Nanobody mutations against an anti-sigma factor antagonist

The target is an anti-sigma factor antagonist from a Flavobacteriales bacterium, and the binder is a 116-residue nanobody.

Target sequence: MEFNYTLDKKKKHTVVKLIGNLIAENQTTELLNDIDEHIVDSFIYFVVDLSELDHMNSNGLNILINILTKSRNAGGETVITGLSEKISKLIVITKLNTVFAIADNQEEAVGMFNKEESWL

Starting nanobody: EVQLVESGGGLVQAGGSLGLSCSASGLTSDIIWMGWYRQAPGKQREFVARIINGVYIDYADTVKGRFTISRDNAKNTVYLQMNSLKPEDTAVYYCSSFVLDLGEYWGQGTLVTVSS

Predicted complex (target, then binder):
């Protein structure tokens, strides 16, 4: 079971790509530490791209909520993109669709950041 | 087998405070969220507050600044502290939880009455 992630700093936001199978707790610890480092560097807007995530369990939901919480506590925001049908259904069934900001692609996600005071 | 048990409801004067608690038992999977909904007579059940994954807290606009939700993860217990209560807060308050792969669970409800 393999999981990988990348963090790619753009002009004003970070793109977090999750890849493979997110099922183990220790995978999330390292990612969350990396998120904290980006926040220290004043990158408080995140686009989380799930297009290459094949499977996730409760740890996957935990990481999404933690990223959202960290970014919002810093005055930023997190937008989710690249949802598979399976993951989209999980978000709706759990009633988390009212919590996450969801966009079709990174360009739309950046458009949603334009409403944020600290983004400008 | 999953059971949610509320306690703490009662009668309180407007401007007063009341604390509710809810204990979860029989869990065989991860809790996605725990929280509170309420239903006044003749009205639809409405969201009040929830804690998602132990870290993210979400409140209805009508209770922000007056209600505080907290959770004791070791006991799978969530608390709702209600301050500055108004007659509009009168309702049956339900504990609710979503458990991964099992779905949504509800307690029996506890009545909160706020007199003017």
């Amino acid at each position: 079971m393999e999981f990988n992630y990348t963090l790619d700093k753009k002009k004003k936001h970070t793109v977090v790509k999750l890849i493979g199978n997110l099922i183990a707790e220790n995978q999330t610890t390292e990612l969350l530490n990396d998120i904290d480092e980006h926040i220290v560097d004043s990158f408080i807007y995140f686009v989380v791209d799930l297009s290459e995530l094949d499977h996730m369990n409760s740890n996957g939901l935990n990481i999404l909520i933690n990223i959202l919480t960290k970014s919002r506590n810093a005055g930023g925001e997190t937008v989710i993109t690249g949802l598979s049908e399976k993951i989209s259904k999980l978000i709706v069934i759990t009633k988390l669709n009212t919590v996450f900001a969801i966009a079709d692609n990174q360009e739309e996600a950046v458009g949603m950041f334009n409403k944020e005071e600290s983004w400008l | 087998e999953v059971q949610l048990v509320e306690s703490g409801g009662g009668l309180v004067q407007a401007g007063g405070s009341l604390g509710l608690s809810c204990s979860a038992s029989g869990l065989t999977s991860d809790i996605i969220w725990m929280g509170w909904y309420r239903q006044a007579p003749g009205k639809q059940r409405e969201f009040v507050a929830r804690i998602i994954n132990g870290v993210y807290i979400d409140y209805a606009d009508t209770v922000k600044g007056r209600f505080t939700i907290s959770r004791d993860n070791a006991k799978n217990t969530v608390y709702l502290q209600m301050n500055s209560l108004k007659p509009e807060d009168t309702a049956v308050y339900y504990c609710s939880s979503f458990v991964l792969d099992l779905g949504e669970y509800w307690g029996q409800g506890t009545l909160v009455t706020v007199s003017s």

The target's site includes helical residues from S58 to R72 and from L90 to T94, plus loop residues such as K95, L96, T98 and V99. Numbering is sequential along each chain, without an antibody scheme. All structures and binding effects are computed, not measured, and may be mistaken.

Each trial mutates the current lead, initially the starting nanobody. Mutated residues always belong to the binder, and the residues they contact belong to the target.

1. Problem: I32 rests on target T94, Y56 touches L68 and V99 and hydrogen-bonds to R72, and D58 grazes V99. What consequence do I32S, Y56F and D58F have for binding? Solution: Predicted binding becomes weaker, and the current lead stays. No reliable pose emerges, but losing the tyrosine hydroxyl and the isoleucine's packing may contribute.

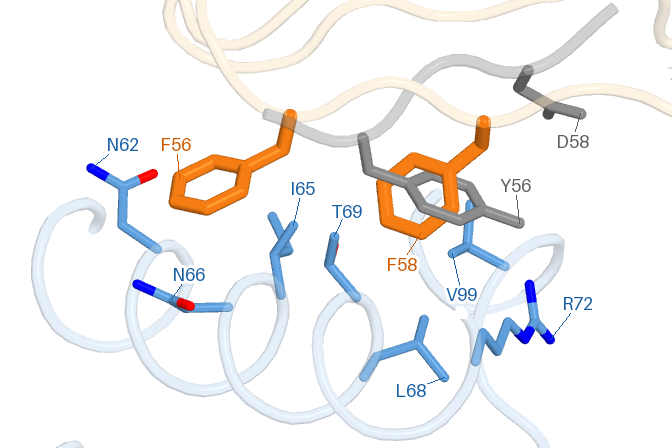
Y56F and D58F near target L68, R72 and V99, with old side chains gray, new ones orange and target residues blue. Here and below, any dashes link polar atoms that lie close in one sampled model; some don't hold up in repeat predictions, and the text doesn't count them.

2. Problem: I52 sits against target I65, L96 and V99, Y56 against L68, R72 and V99, and F98 against I93 and T94. How is binding affected by I52N, Y56S and F98T? Solution: Negatively, in the prediction, so the mutations are dropped. The binder's placement is uncertain; these polar replacements probably cover the largely hydrophobic surface poorly.

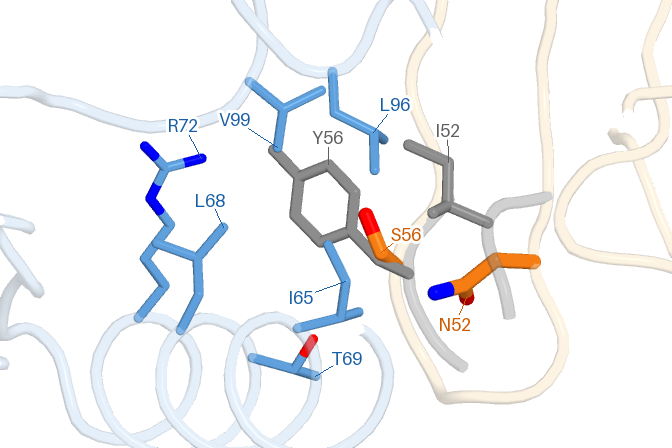
Y56S and I52N, overlaid on the earlier pose, near target I65, R72, L96 and V99.

3. Problem: N53 in CDR2 hydrogen-bonds to target N62 and touches I65, while L100 in CDR3 rests on S58. Are N53A and L100N expected to increase affinity? Solution: Yes, an increase is expected, and this becomes the current lead. A53 still touches N62 and I65, N100 adds a hydrogen bond to S58, and binder I32 leaves T94. The new bond may help, and the old one to N62 appears dispensable.

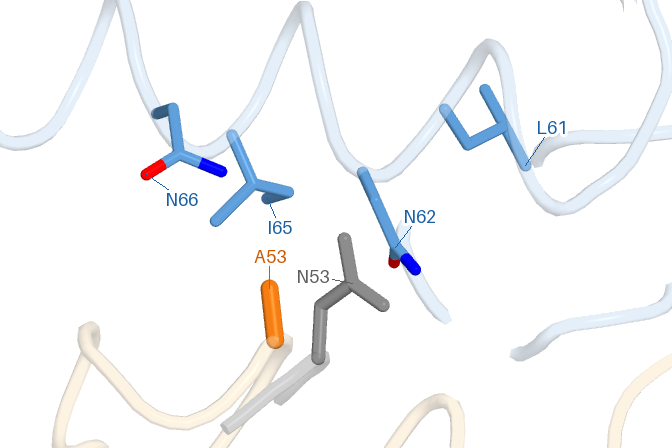
N53A beside target L61, N62, I65 and N66.

4. Problem: V55 touches target T69, and N100 hydrogen-bonds to S58. Do V55I and N100F leave binding unchanged? Solution: No, predicted binding goes up, and both carry forward. I55 meets I65 and N66, F100 spreads over N57, S58, L61 and L90, and binder D30 lies against S58 with a hydrogen bond. The larger hydrophobic side chains plausibly bury more of the helices.

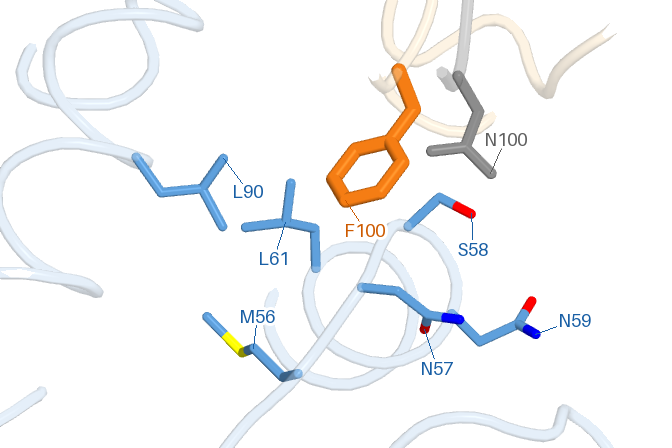
N100F among target N57, S58, L61 and L90.

5. Problem: A53 touches target N62 and I65, G54 has no lasting contact, and F98 lies on I93 and T94. With A53F, G54D and F98H, is binding stronger or weaker? Solution: Much stronger, as modelled, making this the current lead. F53 reaches L61 as well as N62 and I65, D54 stays unengaged, and H98 keeps only T94. Binder I55 gains T69, while binder F100 loses L61. The ring at 53 may fill space along the helix, though its effect cannot be separated from the other mutations.

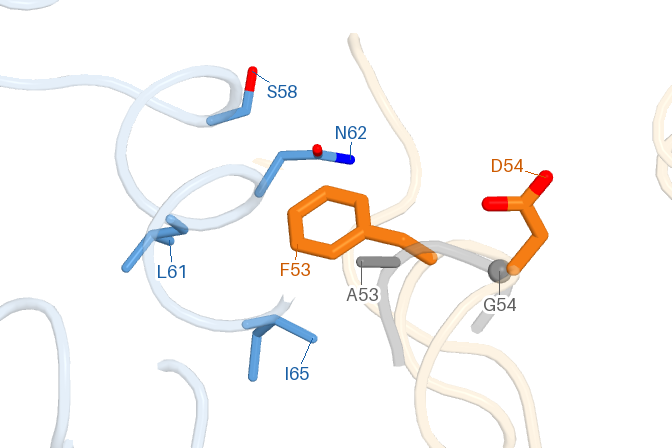
A53F and G54D with target S58, L61, N62 and I65.

6. Problem: R50 hydrogen-bonds to target T98 and the K95 backbone, and F53 covers L61, N62 and I65. Does the variant with R50L and F53P gain or lose affinity? Solution: It loses a great deal of predicted affinity and is discarded. No dependable pose is found. Leucine cannot make arginine's side-chain hydrogen bonds, and proline may distort CDR2.

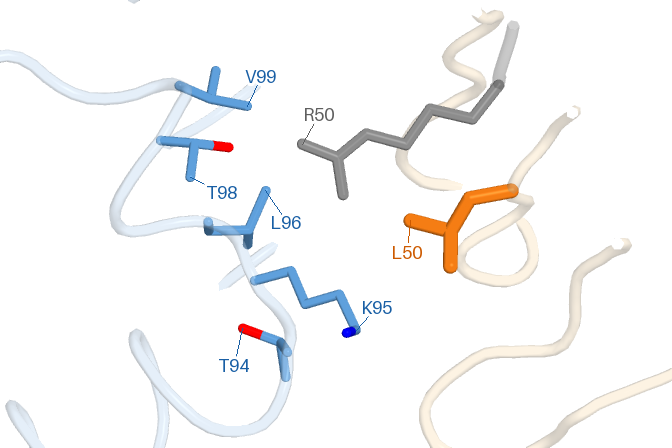
R50L near target T94, K95, L96 and T98.

7. Problem: F53 lies on target L61, N62 and I65, while Y56 bonds to R72 and touches V99. What consequence do F53M and Y56F have for binding? Solution: Computed binding becomes weaker, and the current lead stands. The binder docks differently, with M53 on K95, L96 and V99, and F56 on L90, I93 and T94. The lost ring, the lost hydroxyl or both may help set the original orientation.

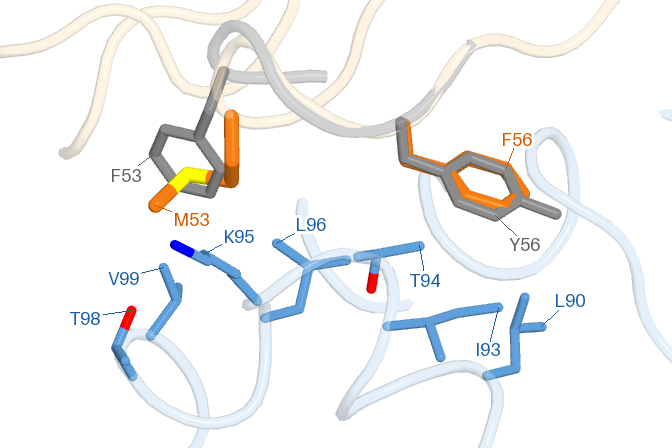
F53M and Y56F, with the old binder overlaid on the new pose, near target L90, I93, T94, K95 and L96.

8. Problem: D30 hydrogen-bonds to target S58, I55 touches I65, N66 and T69, and F100 covers N57, S58 and L90. How is binding affected by D30N, I55L and F100S? Solution: It isn't, really, in the prediction, so the current lead is kept. N30 disengages, L55 retains I65 and N66, and S100 hydrogen-bonds to S58. That bond may offset the lost contacts, or they may matter little.

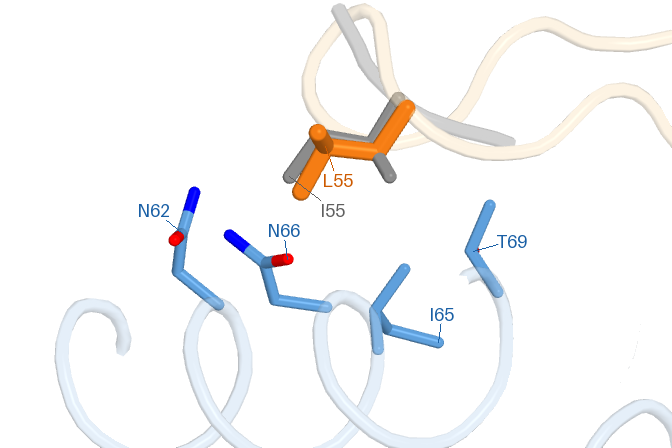
I55L beside target N62, I65, N66 and T69.

9. Problem: W33 in CDR1 hydrogen-bonds to the target's T94 backbone, and Y56 engages R72 and V99. Are W33Y and Y56F expected to increase affinity? Solution: No; a large decrease is expected, and neither is kept. Y33 only brushes T94 and K95, while F56 keeps V99 but loses the bond to R72. Both positions remain aromatic, which suggests that precisely placed hydrogen-bonding groups matter here.

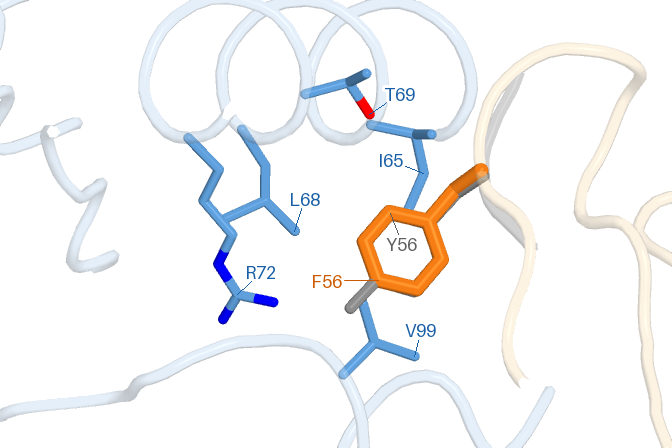
Y56F near target L68, R72 and V99.

10. Problem: I32 now rests on target S58, and I55 on I65, N66 and T69. Do I32L and I55T leave binding unchanged? Solution: No, predicted binding goes down, and the current lead remains. L32 shifts to L61 and T94, while T55 only skims its helix. Smaller, more polar threonine probably packs less well, although the shift at 32 could also contribute.

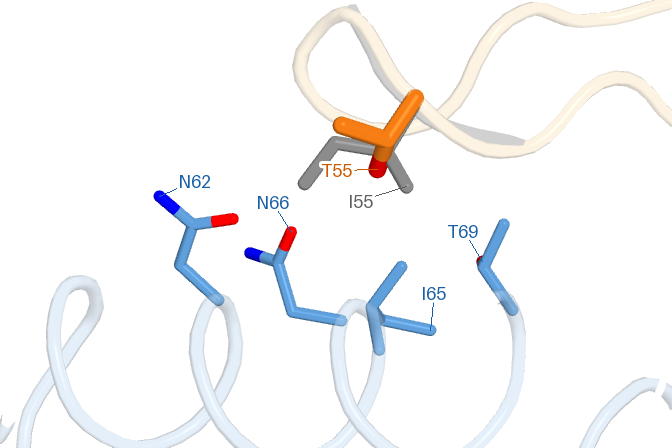
I55T beside target N62, I65, N66 and T69.

11. Problem: I52 touches target I65 and L96, Y56 engages R72 and V99, and F100 covers N57, S58 and L90. With I52P, Y56L and F100L, is binding stronger or weaker? Solution: Much weaker, as modelled, so none carries forward. The pose is unresolved, but proline may reshape CDR2, and leucine at 56 cannot hydrogen-bond to R72.

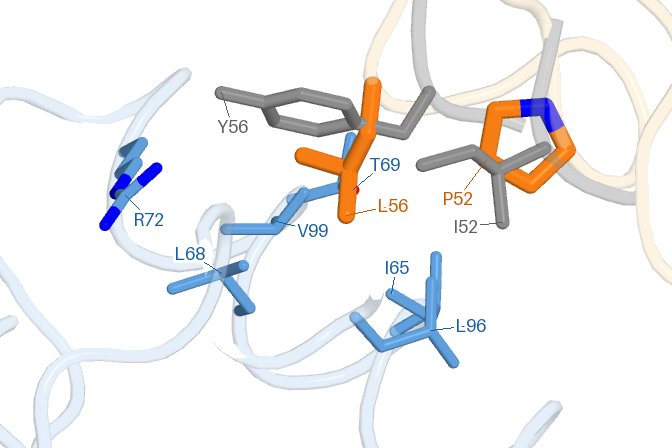
Y56L and I52P, overlaid on the earlier pose, near target I65, R72, L96 and V99.

12. Problem: D30 bonds to target S58, F53 covers L61, N62 and I65, and Y56 meets R72 and V99. Does the variant with D30L, F53V and Y56A gain or lose affinity? Solution: Predicted affinity falls sharply, and the variant is set aside. Its contacts cannot be assigned reliably. Removing both CDR2 rings likely strips away packing, on top of the lost hydrogen-bonding groups.

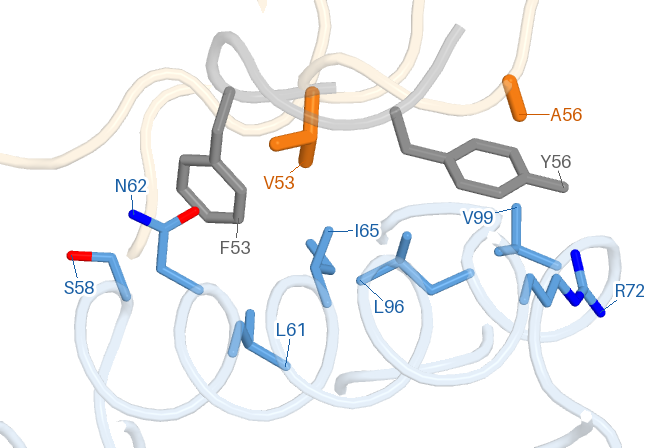
F53V and Y56A with target L61, N62, I65, R72 and V99.

13. Problem: F53 sits on target L61, N62 and I65, and H98 on T94. What consequence do F53L and H98F have for binding? Solution: Computed binding becomes far weaker, and the current lead holds. The binder reorients, placing L53 on K95 and L96, and F98 on I65, N66 and T69. Earlier leads accommodate F98, so suspicion falls on L53 or the combination.

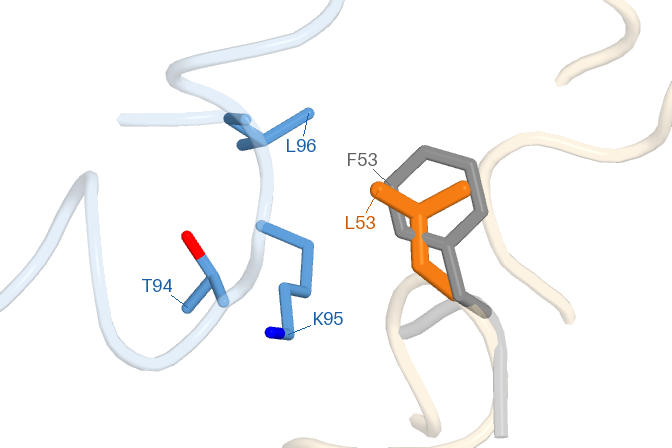
F53L, with the old binder overlaid on the new pose, near target T94, K95 and L96.

14. Problem: I52 contacts target I65 and L96, F53 contacts L61, N62 and I65, and Y56 contacts R72 and V99. How is binding affected by I52D, F53G and Y56R? Solution: Very negatively, in the prediction, and all are dropped. No trustworthy pose results. Aspartate would face hydrophobic residues, glycine has no side chain to pack, and arginine may repel target R72.

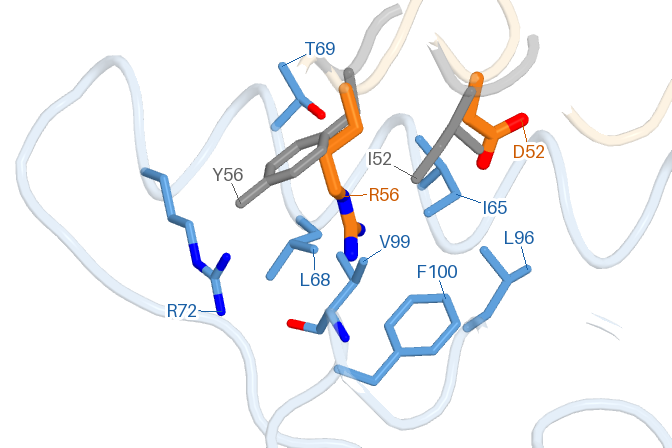
Y56R and I52D, overlaid on the earlier pose, near target I65, R72, L96 and V99.

15. Problem: D30 hydrogen-bonds to target S58, Y56 engages R72 and V99, and E104 forms a salt bridge with K95. Are D30N, Y56E and E104I expected to increase affinity? Solution: No; a large decrease is expected, and the current lead stays. The binding geometry is uncertain. D30N is tolerated in trial 8, so losing the tyrosine or the salt bridge seems the likelier cause.

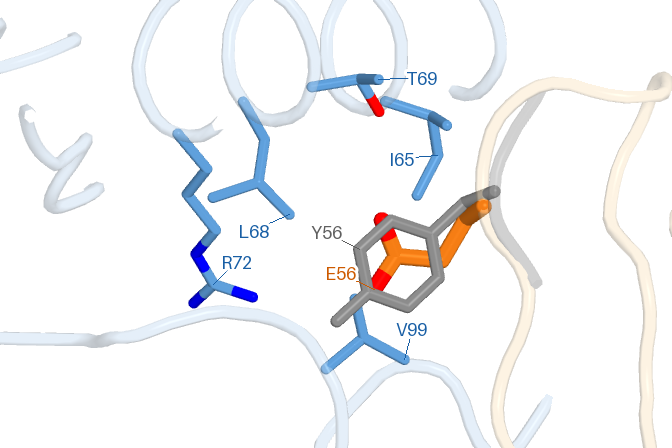
Y56E, overlaid on the earlier pose, near target L68, R72 and V99.

16. Problem: F53 covers target L61, N62 and I65, and F100 covers N57, S58 and L90. Do F53I and F100S leave binding unchanged? Solution: No, predicted binding goes down steeply, and neither is adopted. In a changed pose, I53 touches K95 and S100 finds no stable partner. Since F100S is tolerated in trial 8, branched isoleucine may be a poor substitute for the flat ring at 53.

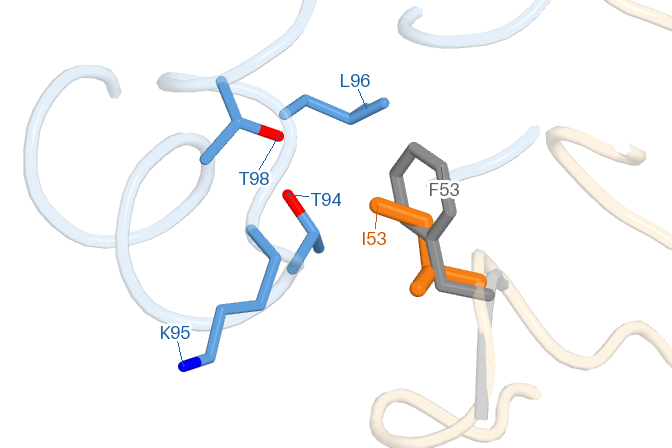
F53I, with the old binder overlaid on the new pose, near target T94, K95, L96 and T98.

The best design comes from trial 5 and differs from the start by N53F, G54D, V55I, F98H and L100F. Its predicted binding is far stronger, and its interface is modelled with confidence.

Final nanobody: EVQLVESGGGLVQAGGSLGLSCSASGLTSDIIWMGWYRQAPGKQREFVARIIFDIYIDYADTVKGRFTISRDNAKNTVYLQMNSLKPEDTAVYYCSSHVFDLGEYWGQGTLVTVSS

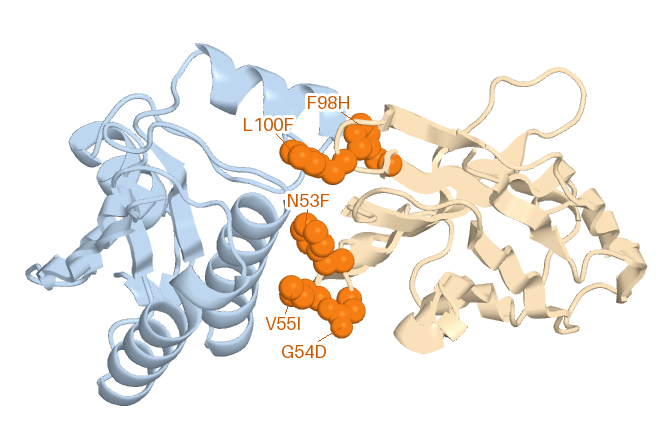
The final complex, with the target pale blue, the binder pale orange and side chains that differ from the start as orange spheres.

Against this target, the predictions favor a hydrophobic CDR2 gathered around target I65: isoleucine at 52 reaching L96, phenylalanine at 53 over L61 and N62, and isoleucine or perhaps leucine at 55 beside N66. They also favor keeping the binder's polar anchors: Y56 to target R72, W33 to the T94 backbone, R50 to T98 and the K95 backbone, and E104 to K95. Binder H98 and F100 complete the interface, although position 100, like 30, appears more forgiving.

The predictions disfavor proline or charge in place of CDR2's packing residues, aliphatic replacements for F53, and any tested substitute for Y56, even phenylalanine. Because every trial combines mutations, each single-position preference remains an inference.